# Fitting a nanobody to a cupin family protein

The target is a quercetin dioxygenase-like cupin family protein from Bacteroidota, and the sequence used may be just one domain of it. The binder is a 116-residue nanobody. Every structure and binding effect here is computed, with nothing measured at the bench.

Target: MKKVTLITLLLCAVFITVHAQQISKAINVTKTQPKVIFKQLINTEDLKNQEVTVVVVTIAPGEVSSPHIHPIPTVGYVLEGEVEMNFNGKTHRFKKGEAFYEVPNETHKGTKNLSATKDAKLLVYFIGTKGKPFIAPAR

Starting nanobody: EVKLVESGGGLVQPGGSLRLSCAASGSLSSLTVVGWYRQTPGKQRDLVADITSRGSTEYGDSVKGRFTISRDNTKNTVYLQMNSLKPEDTAVYYCYGIDENGQIYWGQGTQVTVSS

Structure prediction before any mutation:
């Protein structure tokens, strides 16, 4: 009875936590913090009206960022920690010093910080036509 | 941090109209994109409409010509005028916003039911 009651309470707490996280992701992204640190318009003979946006994304210990898409090419690099990502239909793990590419308009189901105690930080470059958003909600 | 609160949902007959409002607790002008997604139970969320800070709009294919999005930065409110409503428009409608850093904010949702 105590073990069954504890398991039931844990399952209810997980369900409530999962539901609250779904509501939180629907309302606000609370523990993943993007910060744009640089923007540059590129307008050269061979590359017209493109904008590079550079973002540092900080993901708190144990957190999973919200699902999203990037409408423009995305190149990322792990500054700190180790993360798990689902994109291109597969799960990928990246650690400090590793880079990755995300094809535009693929659903990113979230980036999970694999540490329970330390932040993960990503350096992310978005490259696309000026005025095109670098992020949108996932379906 | 921005909070988004939807209102204006309800029950309406086919062919009717509703106007949804999304009130922002912070400055709406700090959001580069604001808009609406909807979700029918058991289905993925679909884009309904969004509008950029520059006024550019995008609409889902199923609502083009029937729905109109607008924003009023002085009232910190985004509006979705829904005309010629159909039973397939029945869903929970979520307001969302994206700030200049790419952070996404969601409202709690408002139910729209189109039924006789």
């Amino acid at each position: 009875m105590k073990k069954v009651t504890l398991i039931t309470l844990l399952l209810c707490a997980v369900f409530i936590t999962v539901h609250a996280q779904q509501i939180s992701k629907a309302i606000n992204v609370t523990k993943t913090q993007p910060k744009v640190i640089f923007k540059q318009l590129i307008n050269t003979e061979d590359l017209k009206n493109q904008e590079v946006t550079v973002v540092v994304v900080t993901i708190a210990p144990g957190e999973v960022s919200s699902p999203h898409i990037h409408p423009i090419p995305t190149v990322g690099y792990v500054l700190e920690g180790e993360v798990e990502m689902n994109f291109n239909g597969k799960t990928h793990r990246f650690k400090k010093g590793e880079a990755f590419y995300e094809v535009p308009n693929e659903t990113h189901k979230g980036t999970k910080n694999l540490s329970a105690t330390k932040d993960a930080k990503l350096l992310v470059y978005f490259i696309g036509t000026k005025g095109k958003p670098f992020i949108a909600p996932a379906r | 941090e921005v909070k988004l609160v939807e209102s204006g949902g309800g029950l309406v007959q086919p062919g009717g109209s509703l106007r949804l409002s999304c009130a922002a607790s912070g400055s709406l002008s700090s959001l580069t994109v604001v808009g609406w997604y909807r979700q029918t139970p058991g289905k993925q969320r679909d884009l309904v409409a969004d509008i950029t800070s520059r006024g550019s709009t995008e609409y889902g294919d199923s609502v083009k010509g029937r729905f109109t999005i607008s924003r009023d930065n002085t009232k910190n409110t985004v509006y979705l005028q829904m005309n010629s409503l159909k039973p397939e428009d029945t869903a929970v409608y979520y307001c969302y916003g994206i700030d200049e850093n790419g952070q996404i904010y969601w409202g709690q949702g408002t139910q729209v039911t189109v039924s006789s």

Residues are numbered sequentially along each chain, without antibody numbering. The site has two main parts: a strand carrying the target's Thr32, Pro34, Lys35 and Val36, and its proline-rich C-terminal tail, from Lys130 to Arg139. Each variant is built on the baseline, the best design so far, and compared with it.

## CDR3 against the tail and strand

The first variant combines Y96W, G102S, I104K and Y105D, and its predicted affinity is far lower. In the starting design, the binder's Tyr96 rests on the target's Pro137, and its Ile104 covers both Ile135 and Pro137. The variant has no reliable bound structure. A charged lysine plausibly suits that greasy patch poorly, though any of the mutations could contribute.

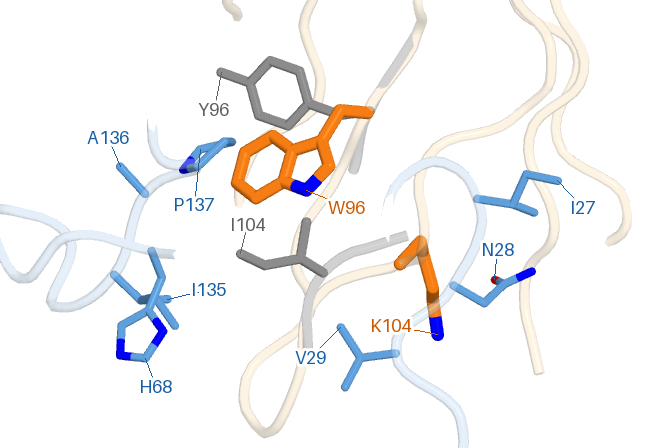
I104K and Y96W laid onto the earlier pose near the target's Ile135 and Pro137, with old side chains gray, new ones orange and target residues blue. Each close-up shows one of several predicted models, with close polar atoms joined by dashes; the text follows the consensus of the predictions, so the two can differ.

With Y96F, I98K, G102S and I104L, predicted affinity falls sharply. The binder's Ile98 normally joins Ile104 against the target's Ile135. Lysine brings charge to this nonpolar contact and leucine changes its shape, but the variant cannot be placed with confidence, so the cause is uncertain.

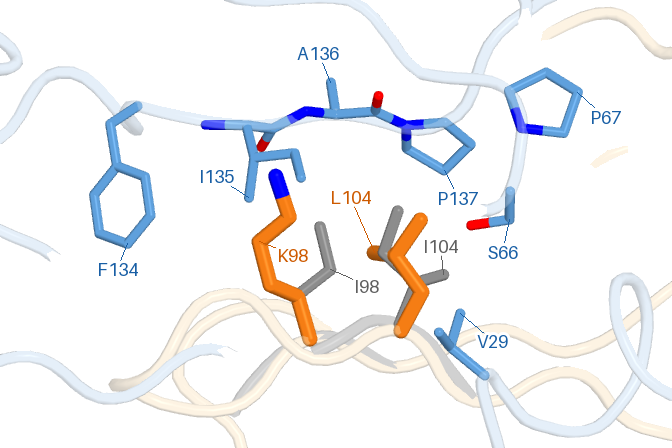
I104L and I98K laid onto the earlier pose, near the target's Phe134, Ile135 and Pro137.

The set Y96E, N101S, Q103Y and I104R is predicted to destabilize the complex severely. It puts charges at two positions that cover the tail. It also replaces the binder's Asn101 and Gln103, which hydrogen-bond to the target backbone at Val36 and Thr32, respectively. No dependable pose emerges.

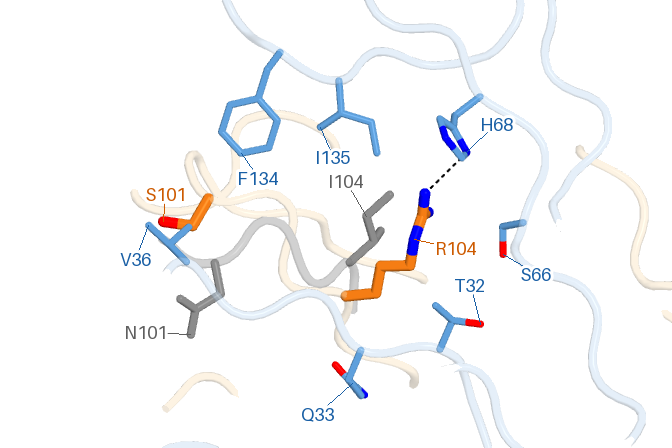
I104R and N101S with the target's Thr32, Val36, Phe134 and Ile135.

V33P with Q103N leaves predicted affinity about the same. The binder's residue 33 makes no lasting contact as either valine or proline. The shorter Asn103 still meets the target's Pro34 but loses the bond to Thr32, and the binder's Arg45 leaves the target's Arg139. Those contacts seem dispensable here. The starting design remains the baseline.

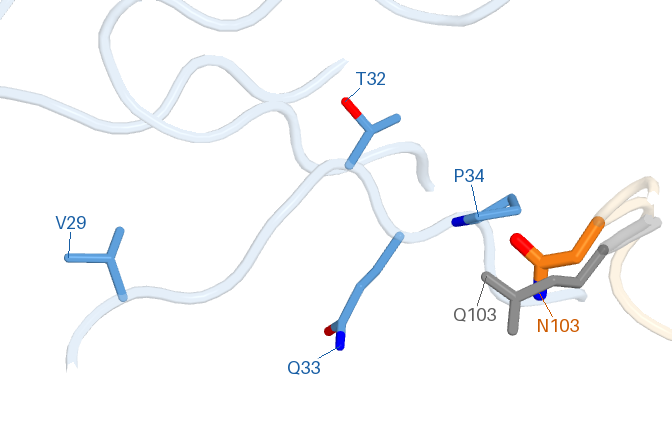
Q103N beside the target's Thr32, Gln33 and Pro34.

## CDR1 and CDR2 along the tail

Next come V33L, R54Y, I98V and N101D, and predicted affinity rises. The binder's longer Leu33 reaches the target's Pro133 and Ala136, and Tyr54 lies against Gly131, both from positions that had no steady contact. Val98 only grazes the target's Ile135.

The binder's Asp101 gives up contact with the target's Pro34 but keeps the Val36 backbone bond and stays against Lys35, whose positive charge may favor it. In the framework, Tyr37 and Leu47 engage the target's Arg139 as Arg45 lets go. Wider coverage of the tail may explain the gain, though no mutation can be credited alone. This variant becomes the baseline.

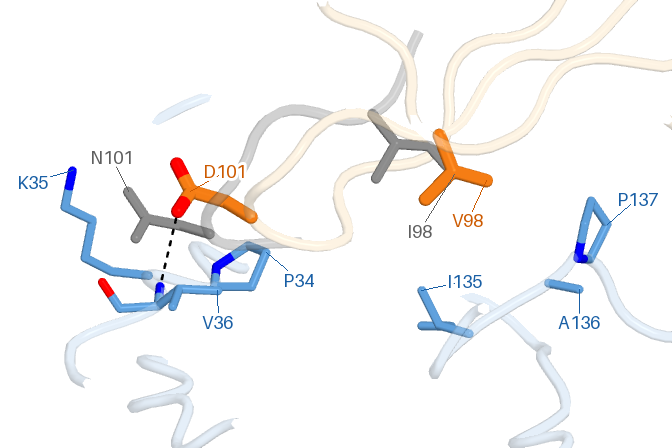
N101D and I98V with the target's Lys35, Val36 and Ile135.

Adding L33R and T52Y gives what is expected to be a weaker binder. Arg33 hydrogen-bonds to the backbone of the target's Ile135 but leaves Ala136. The bulky Tyr52 merely brushes Pro133, where threonine sat snugly. The binder's Tyr37 loses its hydrogen bonds to the tail, and new contacts elsewhere, including a salt bridge from Asp46 to the target's Arg139, apparently do not compensate.

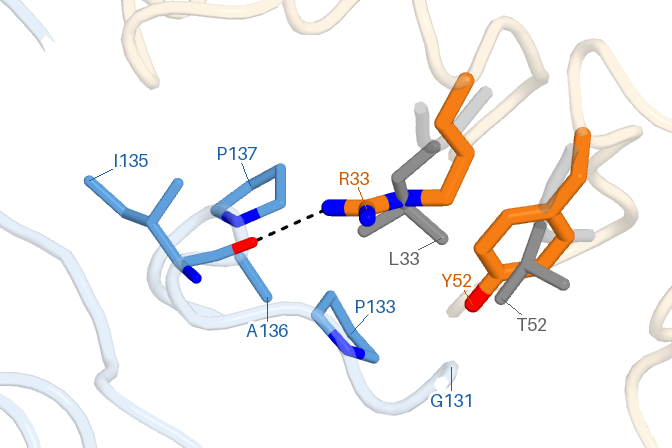
L33R and T52Y along the target's Gly131, Pro133, Ile135 and Ala136.

Predicted affinity is much lower for L33Q with D101S. Gln33 holds the target's Pro133 but not Ala136, while Ser101 loses both the Lys35 contact and the Val36 backbone bond. Serine is probably too short to do aspartate's job, so the hold on strand and tail loosens together.

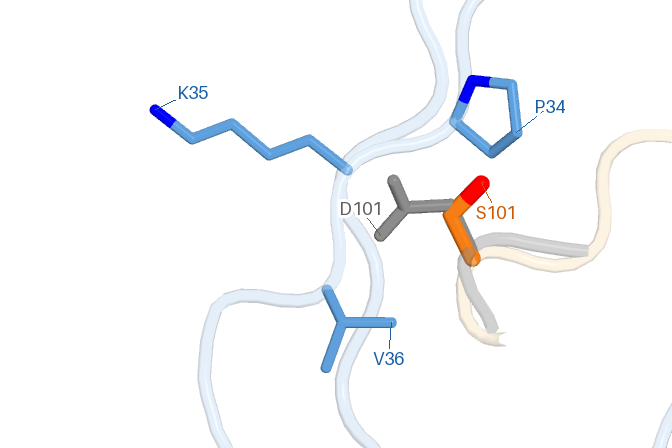
D101S next to the target's Pro34, Lys35 and Val36.

## The CDR3 turn and its partners

L33M, E58D, D101Q and G102W together are predicted to destabilize the complex greatly. In the baseline, the binder's Glu58 forms a salt bridge with the target's Arg139, and Gly102 sits lightly against Pro34, Phe134 and Ile135. Aspartate has less reach, and tryptophan may not fit where glycine does. Without a trustworthy pose, both ideas remain inferences.

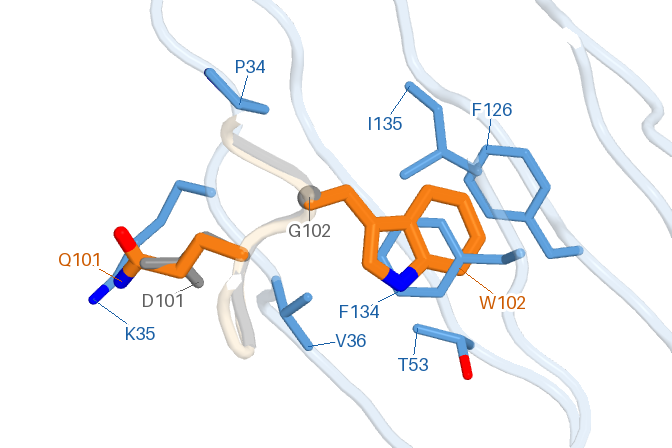
G102W and D101Q laid onto the earlier pose, among the target's Pro34, Val36, Phe134 and Ile135.

An all-aromatic set, L33Y, Y96W, D101F and I104F, is expected to be a far weaker binder. Larger rings could crowd the tail from Pro133 to Pro137, and a phenylalanine side chain cannot hydrogen-bond to the target's Val36. The modelling finds no convincing way to dock it.

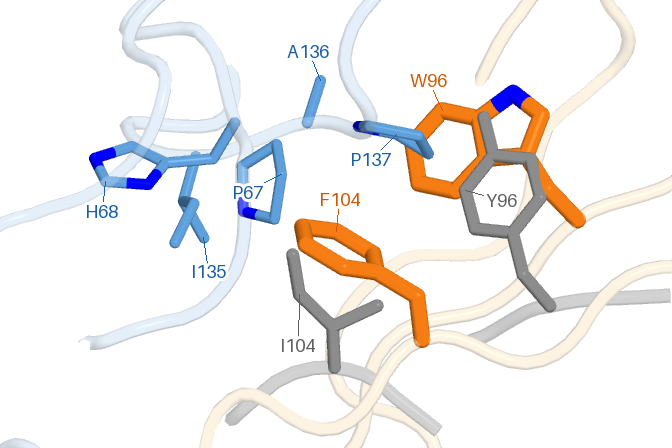
I104F and Y96W near the target's Ile135, Ala136 and Pro137.

For L33D, T52N, D101N and G102N, predicted affinity falls steeply. Again the bound structure is unresolved. Asn101 made the Val36 bond in the starting design, so suspicion leans toward the others: a charge facing the target's Pro133 and Ala136, a more polar neighbor for Pro133, and a side chain in place of the binder's glycine.

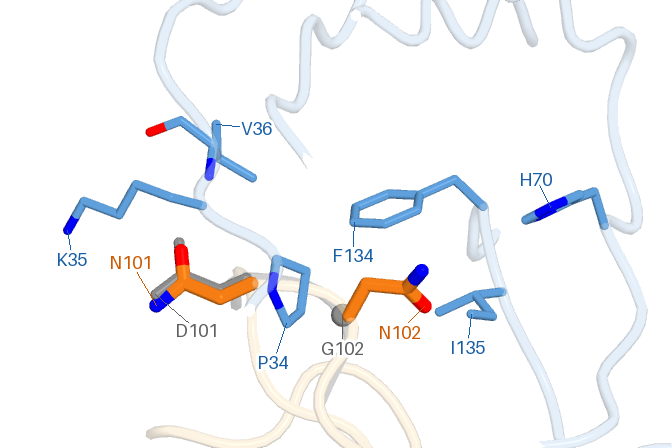
D101N and G102N laid onto the earlier pose, near the target's Lys35, Val36 and Phe134.

With T52Q, Y54E, E58Q and D101Q, predicted affinity is lower. Gln52 still meets the target's Pro133, and Gln101 keeps the Val36 bond, though not the Lys35 contact. Glu54 hardly reaches Gly131. Neutral Gln58 forfeits its salt bridge to the target's Arg139, and the binder's Asp50 and Tyr37 lose their bonds to that arginine too. The loosened tail end is a likely contributor.

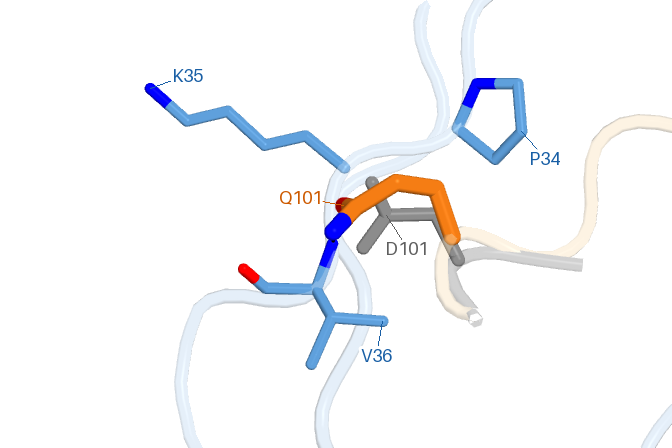
D101Q by the target's Pro34, Lys35 and Val36, with the old binder laid onto the new pose.

The combination L33V, Y54V, G102L and I104L makes predicted affinity fall a long way. Although every new side chain is hydrophobic, no credible pose results. The valines probably offer less surface to the target's Gly131, Pro133 and Ala136, while Leu102 adds bulk near Phe134. Being greasy is evidently not enough.

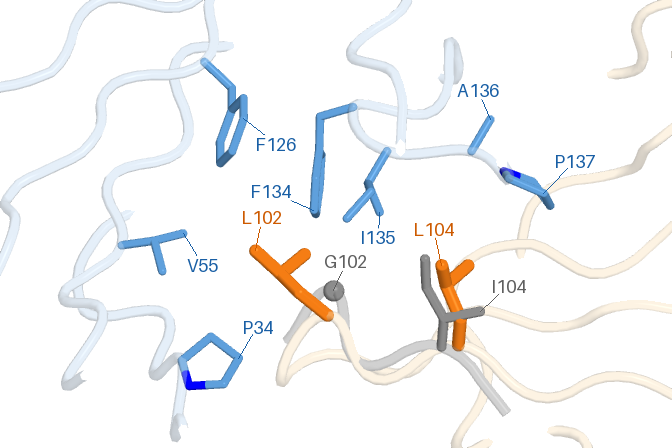
G102L and I104L near the target's Phe134, Ile135 and Pro137.

## Around the target's Pro137 and Arg139

Two prolines, L33P and Y96P, are predicted to stabilize the complex. The binder's Pro33 keeps leucine's contacts with the target's Pro133 and Ala136, and Pro96 takes over from tyrosine against Pro137. The binder's Tyr37 loses its hydrogen bond to the target's Arg139, so the contacts do not explain the gain. Compact rings and a stiffer backbone might. This variant is the new baseline.

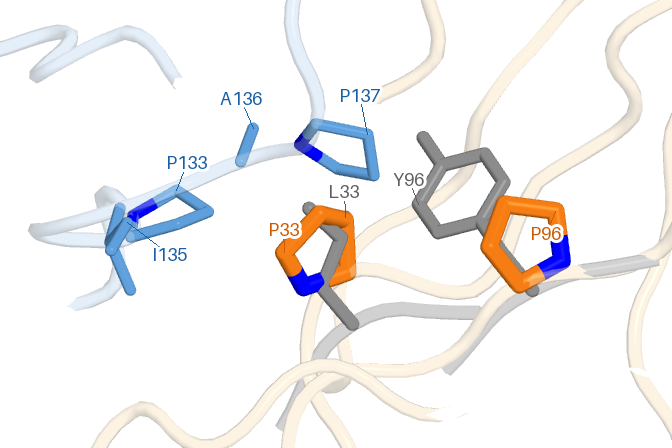
L33P and Y96P against the target's Pro133, Ala136 and Pro137.

After T32L and D50N in the binder, predicted affinity is far lower. Leu32 loses threonine's faint contact with the target's Pro133, and the neighboring Pro33 slips off it too. Asn50 is about the size of aspartate but uncharged, and the salt bridge to the target's Arg139 disappears. That points to the charge, although T32L may share the blame.

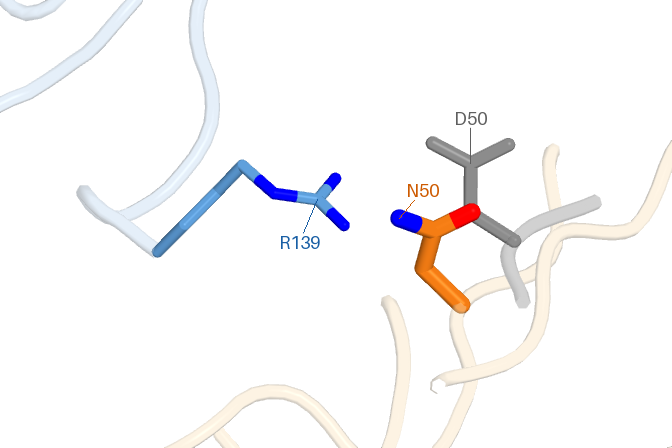
D50N beside the target's Arg139.

P33A plus D50S is expected to be a much weaker binder. Alanine offers less surface to the target's Pro133 and Ala136, and serine cannot form a salt bridge with Arg139. The complex is too uncertain to show which matters more.

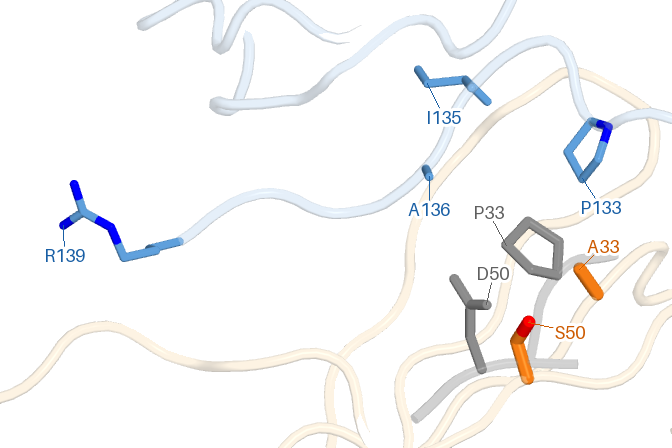
P33A and D50S with the target's Pro133, Ala136 and Arg139.

P33V, D50W, D101Q and G102D are predicted to destabilize the complex heavily. They replace the binder's Asp50 with a bulky neutral ring, remove the acid beside the target's Lys35 and put a charge near its nonpolar Phe134 and Ile135. Any of these could be why no reliable pose forms.

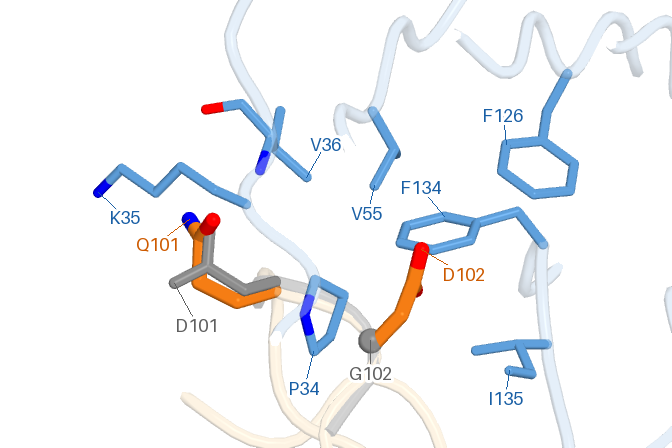
D101Q and G102D laid onto the earlier pose, near the target's Lys35, Phe134 and Ile135.

## What the target asks of a binder

The best design overall is the double-proline variant, which differs from the start by V33P, R54Y, Y96P, I98V and N101D. Its predicted affinity is far higher than the starting nanobody's, and its interface is modelled with confidence.

Final nanobody: EVKLVESGGGLVQPGGSLRLSCAASGSLSSLTPVGWYRQTPGKQRDLVADITSYGSTEYGDSVKGRFTISRDNTKNTVYLQMNSLKPEDTAVYYCPGVDEDGQIYWGQGTQVTVSS

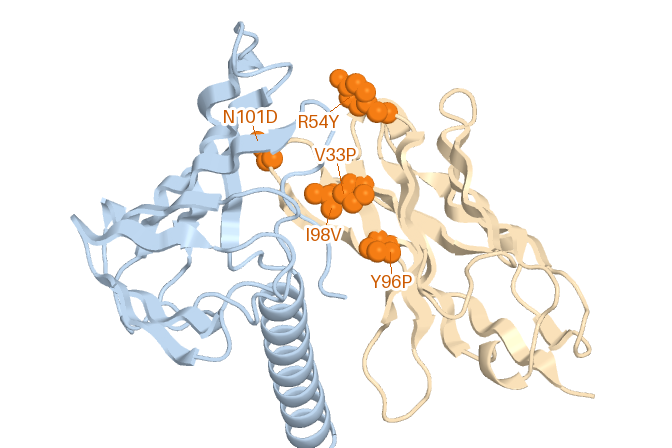
The whole final complex, with the target pale blue, the binder pale orange and side chains that differ from the start as orange spheres.

The predictions favor close, largely nonpolar cover along the target's tail. The binder's Tyr54 meets Gly131, and its compact Thr52 and Pro33 sit on Pro133. Its Ile104 spans the target's Ile135 and Pro137, and its Tyr37, Pro96 and Trp106 also surround that proline.

At the ends of the site, they favor acids: the binder's Asp50 and Glu58 for the target's Arg139, and the binder's Asp101 beside the target's Lys35, hydrogen-bonding to the Val36 backbone.

They disfavor neutralizing the acids that hold Arg139, putting charges or bigger rings against the nonpolar stretch of the tail, and replacing the binder's Gly102 or Ile104. Because mutations always came in groups, these are patterns across variants, and no single position's effect is isolated.